Substitutions in a nanobody designed against a death-on-curing toxin

The target is a death-on-curing family toxin of a type II toxin-antitoxin system from Gammaproteobacteria.

Target sequence: MIDLDDLTHLTALEIRAIHDSILMGNPGLKGSRPDLSVDSLIGRIHTNLAYQPAASIAEVAALYAEVIARGHVFNDGNKRTALVCMLTFLDLNGYTLKADQNAVADQMVDLAEGKLGRQLFSTWLAPKLLSH

Starting nanobody, numbered sequentially along the chain: QVQLVEYGGGSVQAGGYLRLSCVASGSITRFFTMGWYRQAPGKERELVASIYLGILTNYADSVKGRFTISRDNAKNTVYLQMNSLKPEDTAVYYCAANPGIGPDPDYWGQGTQVTVSS

All structures and binding effects described here are computed rather than measured.

The first variant changes the nanobody's tyrosine 52 to asparagine and isoleucine 101 to lysine. Tyr52, in the CDR2 loop, rests against target Val84 and hydrogen-bonds to Thr88, while Ile101, in CDR3, contacts target Glu14, Ile18 and Thr88. Predicted binding is reduced, and the starting design remains the parent. No reliable pose emerges, possibly because both substitutions bring polar groups to partly hydrophobic surfaces.

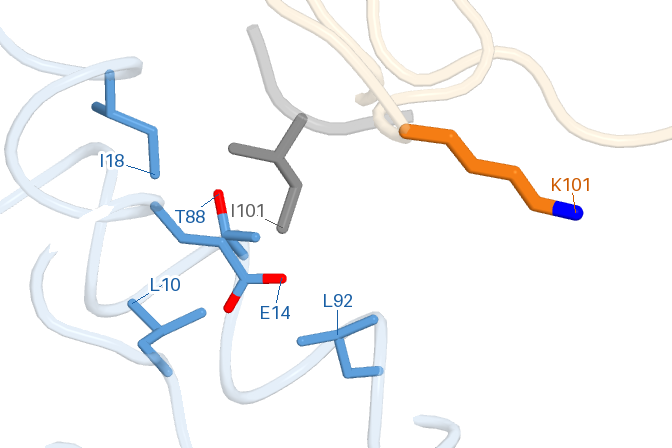
Isoleucine 101 to lysine, overlaid on the parent's pose, with the old side chain gray, the new one orange, and target residues including Glu14, Ile18 and Thr88 blue. In every panel, a dashed line is a polar contact in that particular model; only those that persist from model to model count as bonds in the text.

Next, arginine 30 to lysine in CDR1 is paired with tyrosine 52 to glutamate. Arg30 forms a salt bridge with target Asp91, and Tyr52 meets target Val84 and Thr88. The pair greatly reduces predicted binding. The nanobody cannot be placed with confidence. Since lysine preserves the positive charge, exchanging an aromatic ring for an acid is the likelier cause.

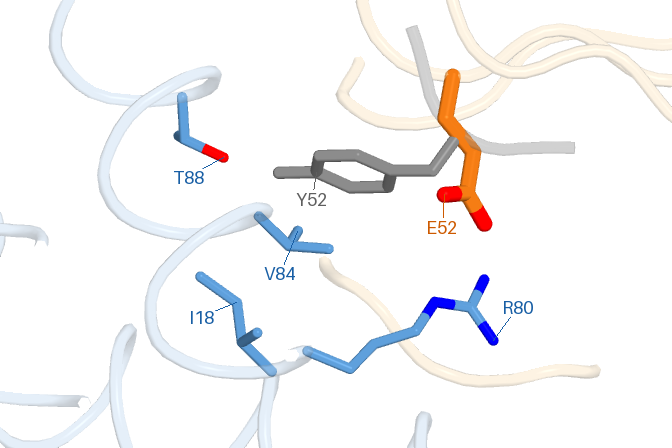
Tyrosine 52 to glutamate, with target Ile18, Arg80, Val84 and Thr88.

Another variant changes tyrosine 52 to methionine and leucine 56 to proline. Both lie in CDR2, Tyr52 against target Val84 and Thr88, and Leu56 just grazing target Arg80. Predicted binding is sharply reduced, and the model finds no dependable arrangement. Methionine lacks the hydroxyl that bonds to the target, and proline may distort the loop, so either could be responsible.

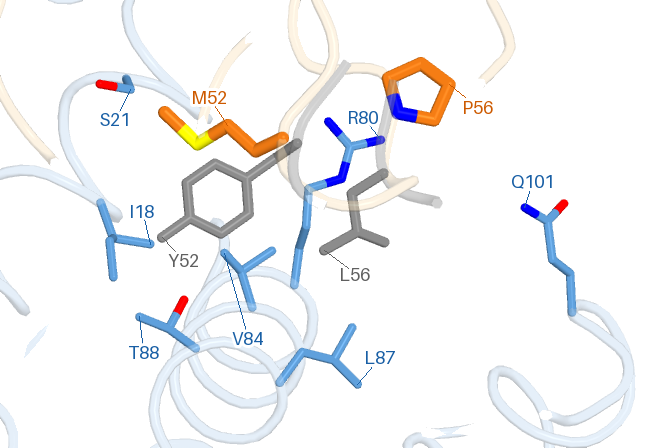
Tyrosine 52 to methionine and leucine 56 to proline, near target Arg80, Val84 and Thr88.

Leucine 56 to tyrosine comes with proline 103 to valine. Leu56 has only its faint contact with target Arg80, and Pro103, in CDR3, lies against target Ser21. Predicted binding is improved, and this variant becomes the parent. Tyr56 reaches target Ile22 and Val84, and Val103 covers target Ser21 and Ile22, although nanobody Phe32 loses contact with target Thr88. Fuller burial of hydrophobic surface probably explains the gain, to which either substitution may contribute.

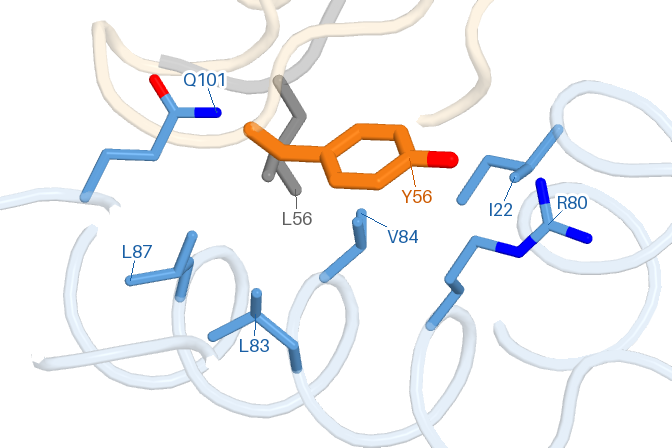
Leucine 56 to tyrosine, with target Ile22, Arg80, Leu83 and Val84.

The next substitutions are phenylalanine 32 to tryptophan in CDR1 and isoleucine 55 to leucine in CDR2. Phe32 sits against target Asp91 and Leu92, while Ile55 brushes target Leu87 and Gln101. Together they strongly reduce predicted binding. The larger ring or the shifted branch may fit poorly, but there is no trustworthy pose to distinguish these possibilities.

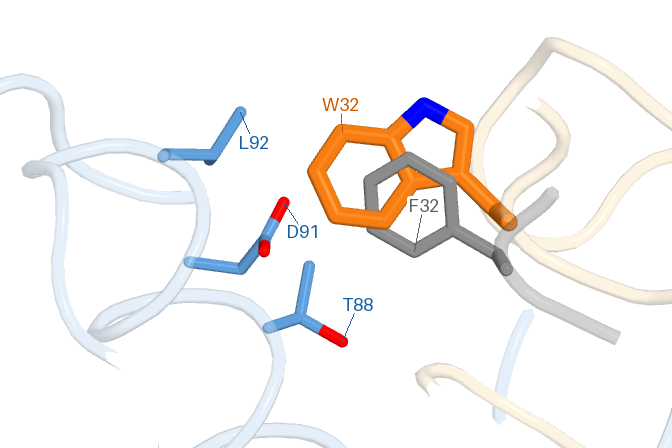
Phenylalanine 32 to tryptophan, with target Thr88, Asp91 and Leu92.

Leucine 53 to valine alters a CDR2 residue that nestles against target Leu87 and Asp91. This alone greatly reduces predicted binding and leaves the nanobody's placement uncertain. Valine is also hydrophobic, but it is shorter and branches nearer the backbone, so the site appears to need leucine's reach or shape.

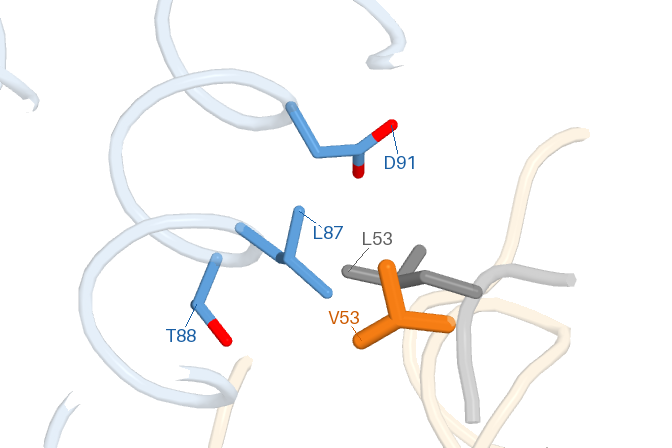
Leucine 53 to valine, with target Leu87, Thr88 and Asp91.

Phenylalanine 32 to arginine replaces the ring lying against target Asp91 and Leu92. Predicted binding is greatly improved, and the variant becomes the parent. Arg32 joins Arg30 in forming a salt bridge with target Asp91, suggesting that a positive charge suits this acidic spot better than an aromatic ring. CDR2 also engages more closely: the Gly54 backbone hydrogen-bonds to target Gln101, and Ile55 gains contact with target Leu83 and Ala99. A substitution in one loop can thus alter the modelled fit of another.

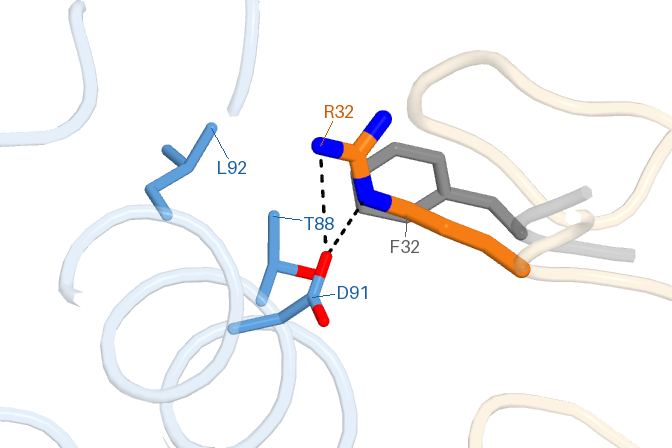
Phenylalanine 32 to arginine, with target Thr88, Asp91 and Leu92.

Asparagine 58 to serine accompanies valine 103 to leucine. Asn58, in CDR2, has no persistent partner, whereas Val103 touches target Ser21 and Ile22 and makes a backbone hydrogen bond with that serine. The combination improves predicted binding, and both substitutions pass into the parent. Ser58 hydrogen-bonds to target Asn26, Leu103 keeps valine's contacts, and the nanobody's framework residue Leu47 meets target Gly25. The new bond or the larger hydrophobic side chain could account for the gain.

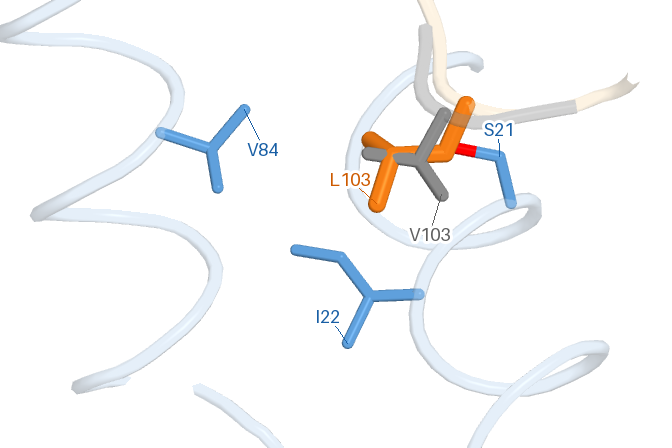
Valine 103 to leucine, with target Ser21, Ile22 and Val84.

The following variant changes tyrosine 56 to leucine and glycine 102 to leucine. Tyr56 now lies among target Ile22, Arg80, Leu83 and Val84, and Gly102, in CDR3, skims target Ile18 and Ser21. Predicted binding is much reduced. Leu56 touches only target Leu83 and Leu87, and Leu102 meets target Ala17. Other contacts disappear, including the bond from Gly54 to target Gln101. Leucine probably cannot span the patch that tyrosine covers, though bulk at position 102 may also displace the nanobody.

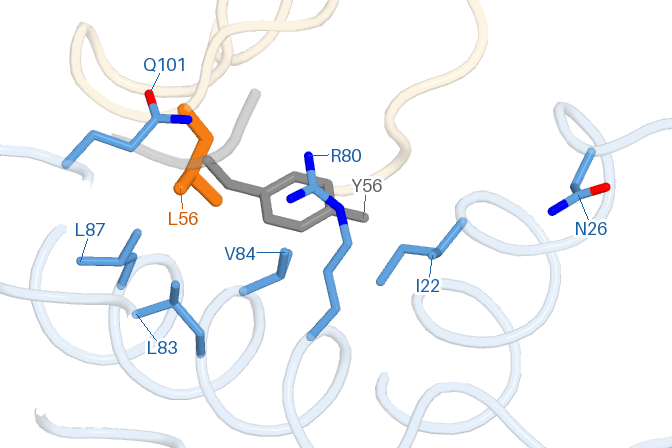
Tyrosine 56 to leucine, with target Ile22, Arg80, Leu83, Val84 and Leu87.

Tyrosine 56 to glycine, at the same patch, is combined with leucine 103 to methionine, where Leu103 contacts target Ser21 and Ile22. The result is a large reduction in predicted binding. Met103 retains leucine's contacts and adds target Val84, but Gly56 scarcely reaches target Leu83 and Leu87, and nanobody Ile55 and Ser58 also lose contacts. The missing ring is the more plausible cause.

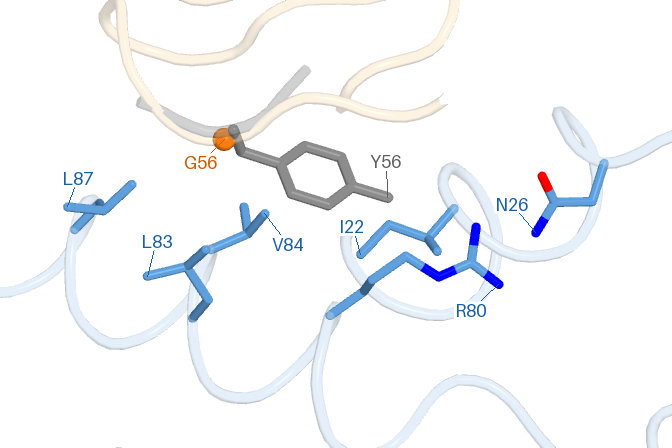
Tyrosine 56 to glycine, with target Ile22, Arg80, Leu83 and Val84.

Tyrosine 59 to tryptophan enlarges a CDR2 residue in marginal contact with target Asn26. Predicted binding is essentially unchanged, so the parent is kept. Trp59 has no stable contact with the target, consistent with a peripheral position. The bond from Ser58 to target Asn26 also vanishes, which suggests that it contributes little.

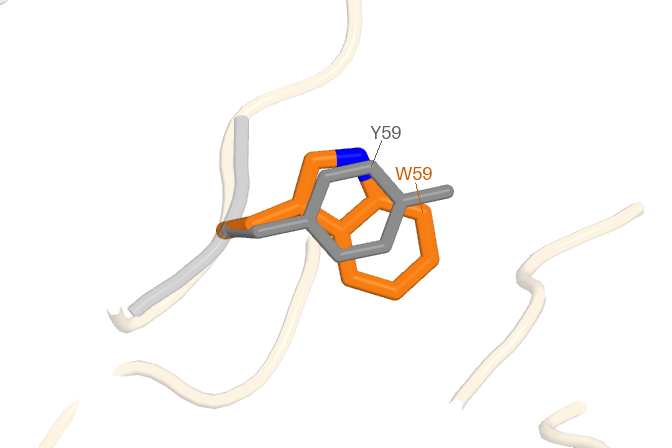
Tyrosine 59 to tryptophan, with no target residue near enough to be drawn.

Serine 58 to asparagine is then paired with leucine 103 to phenylalanine. Ser58 bonds to target Asn26, and Leu103 rests on target Ser21 and Ile22. Predicted binding stays about the same, and the parent stands. Both positions lose their hydrogen bonds, while Phe103 keeps leucine's packing and extends to target Val84. The added packing may offset the losses, or those bonds may matter less than having a sizeable hydrophobic residue at 103.

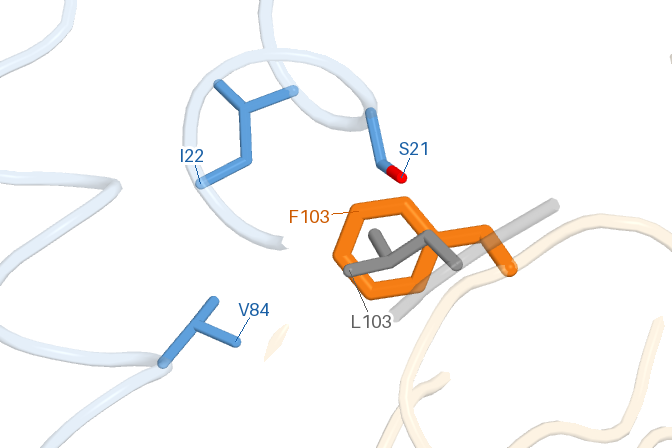
Leucine 103 to phenylalanine, with target Ser21, Ile22 and Val84.

Arginine 32 to glycine changes a residue salt-bridged to target Asp91. Predicted binding is greatly reduced. Gly32 makes no lasting contact and Ile55 parts from target Leu83, losses that new contacts between Arg30 and target His132 apparently cannot repay. Because the substitution is made alone, it supports a central role for the Arg32 side chain.

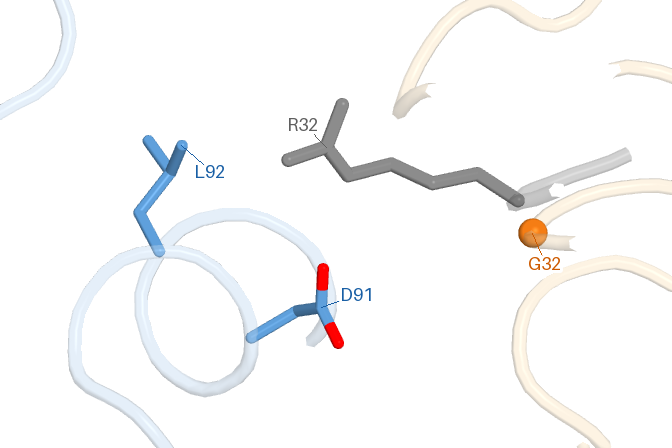
Arginine 32 to glycine, with target Asp91 and Leu92.

Arginine 32 to asparagine and serine 58 to isoleucine alter the partners of target Asp91 and Asn26, respectively. This variant has strongly reduced predicted binding. Asn32 hardly reaches target Asp91, and Ile58 only brushes target Ile22 and Met24. Nanobody Thr57 replaces Gly54 in bonding to target Gln101, and Ile55 loses target Leu83. A short, neutral amide seems a poor substitute for arginine, although Ile58 may share the blame.

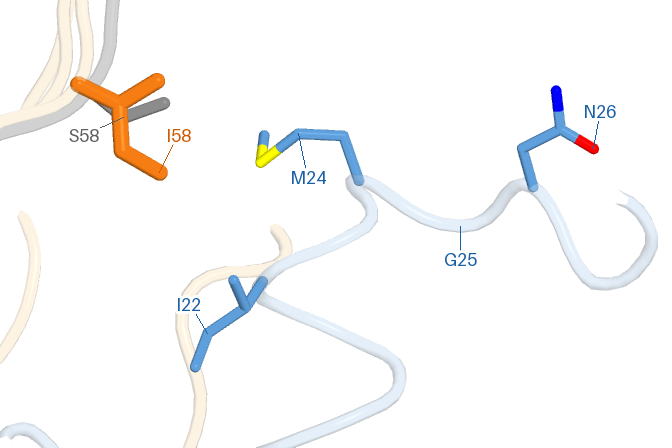
Serine 58 to isoleucine, with target Ile22, Met24, Gly25 and Asn26.

Serine 58 to threonine comes with aspartate 104 to arginine in CDR3. In the parent, Ser58 bonds to target Asn26 and Asp104 touches target Ser21. Predicted binding is about unchanged, and neither substitution is kept. Thr58 now lies against target Gly25 and Arg104 against target Met24. Tolerance of a charge reversal suggests that position 104 has no essential electrostatic role.

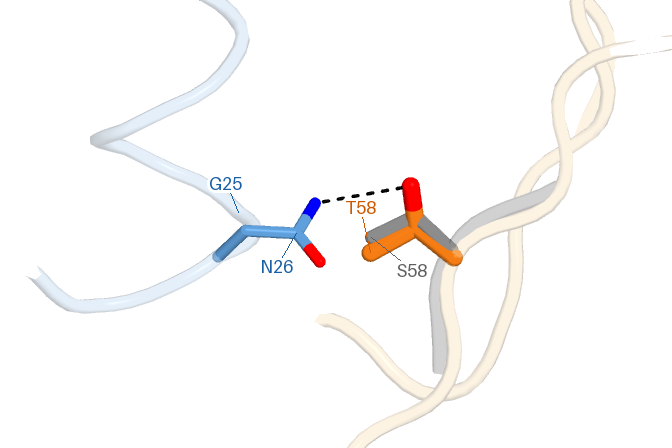
Serine 58 to threonine, with target Gly25 and Asn26.

Tyrosine 52 to asparagine is combined with leucine 103 to tyrosine. Tyr52 engages target Val84 and Thr88, and Leu103 engages target Ser21 and Ile22. Predicted binding is sharply reduced, with no credible pose. Position 103 has accepted phenylalanine, whereas every variant lacking Tyr52 fares worse, so suspicion falls on position 52, though it is never changed alone.

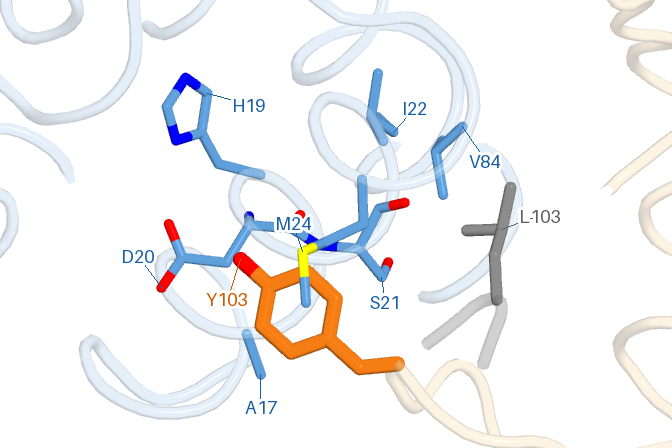
Leucine 103 to tyrosine, overlaid on the parent's pose, with target Ser21, Ile22, Met24 and Val84.

The best design carries phenylalanine 32 to arginine, leucine 56 to tyrosine, asparagine 58 to serine and proline 103 to leucine, reached by way of valine. Its predicted binding is greatly improved over the start, and its interface is modelled with confidence.

Final nanobody: QVQLVEYGGGSVQAGGYLRLSCVASGSITRFRTMGWYRQAPGKERELVASIYLGIYTSYADSVKGRFTISRDNAKNTVYLQMNSLKPEDTAVYYCAANPGIGLDPDYWGQGTQVTVSS

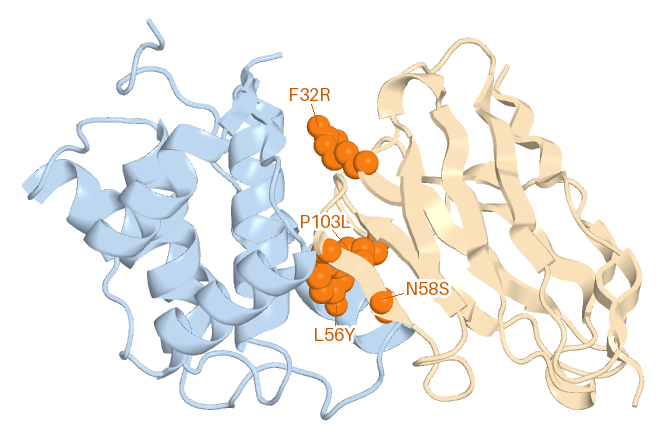
The final complex, with the target pale blue, the nanobody pale orange, and side chains that differ from the start as orange spheres.

The predictions favor a binder that meets target Asp91 with positive charge, from Arg30 and, on clearer evidence, Arg32. They also favor a CDR2 that covers the hydrophobic helix face around target Leu83, Val84 and Leu87. Here the nanobody supplies Tyr52 with its hydrogen bond to target Thr88, aliphatic Leu53 and Ile55, and a Tyr56 ring that reaches across to target Ile22. In CDR3, the favored design keeps Ile101 against target Ile18 and places a sizeable hydrophobic residue, leucine or phenylalanine, at 103. Nanobody positions 58, 59 and 104 appear more permissive. The changes to avoid, by these predictions, are removing the charge at 32, shortening Leu53, and giving up the tyrosine at 52 or 56.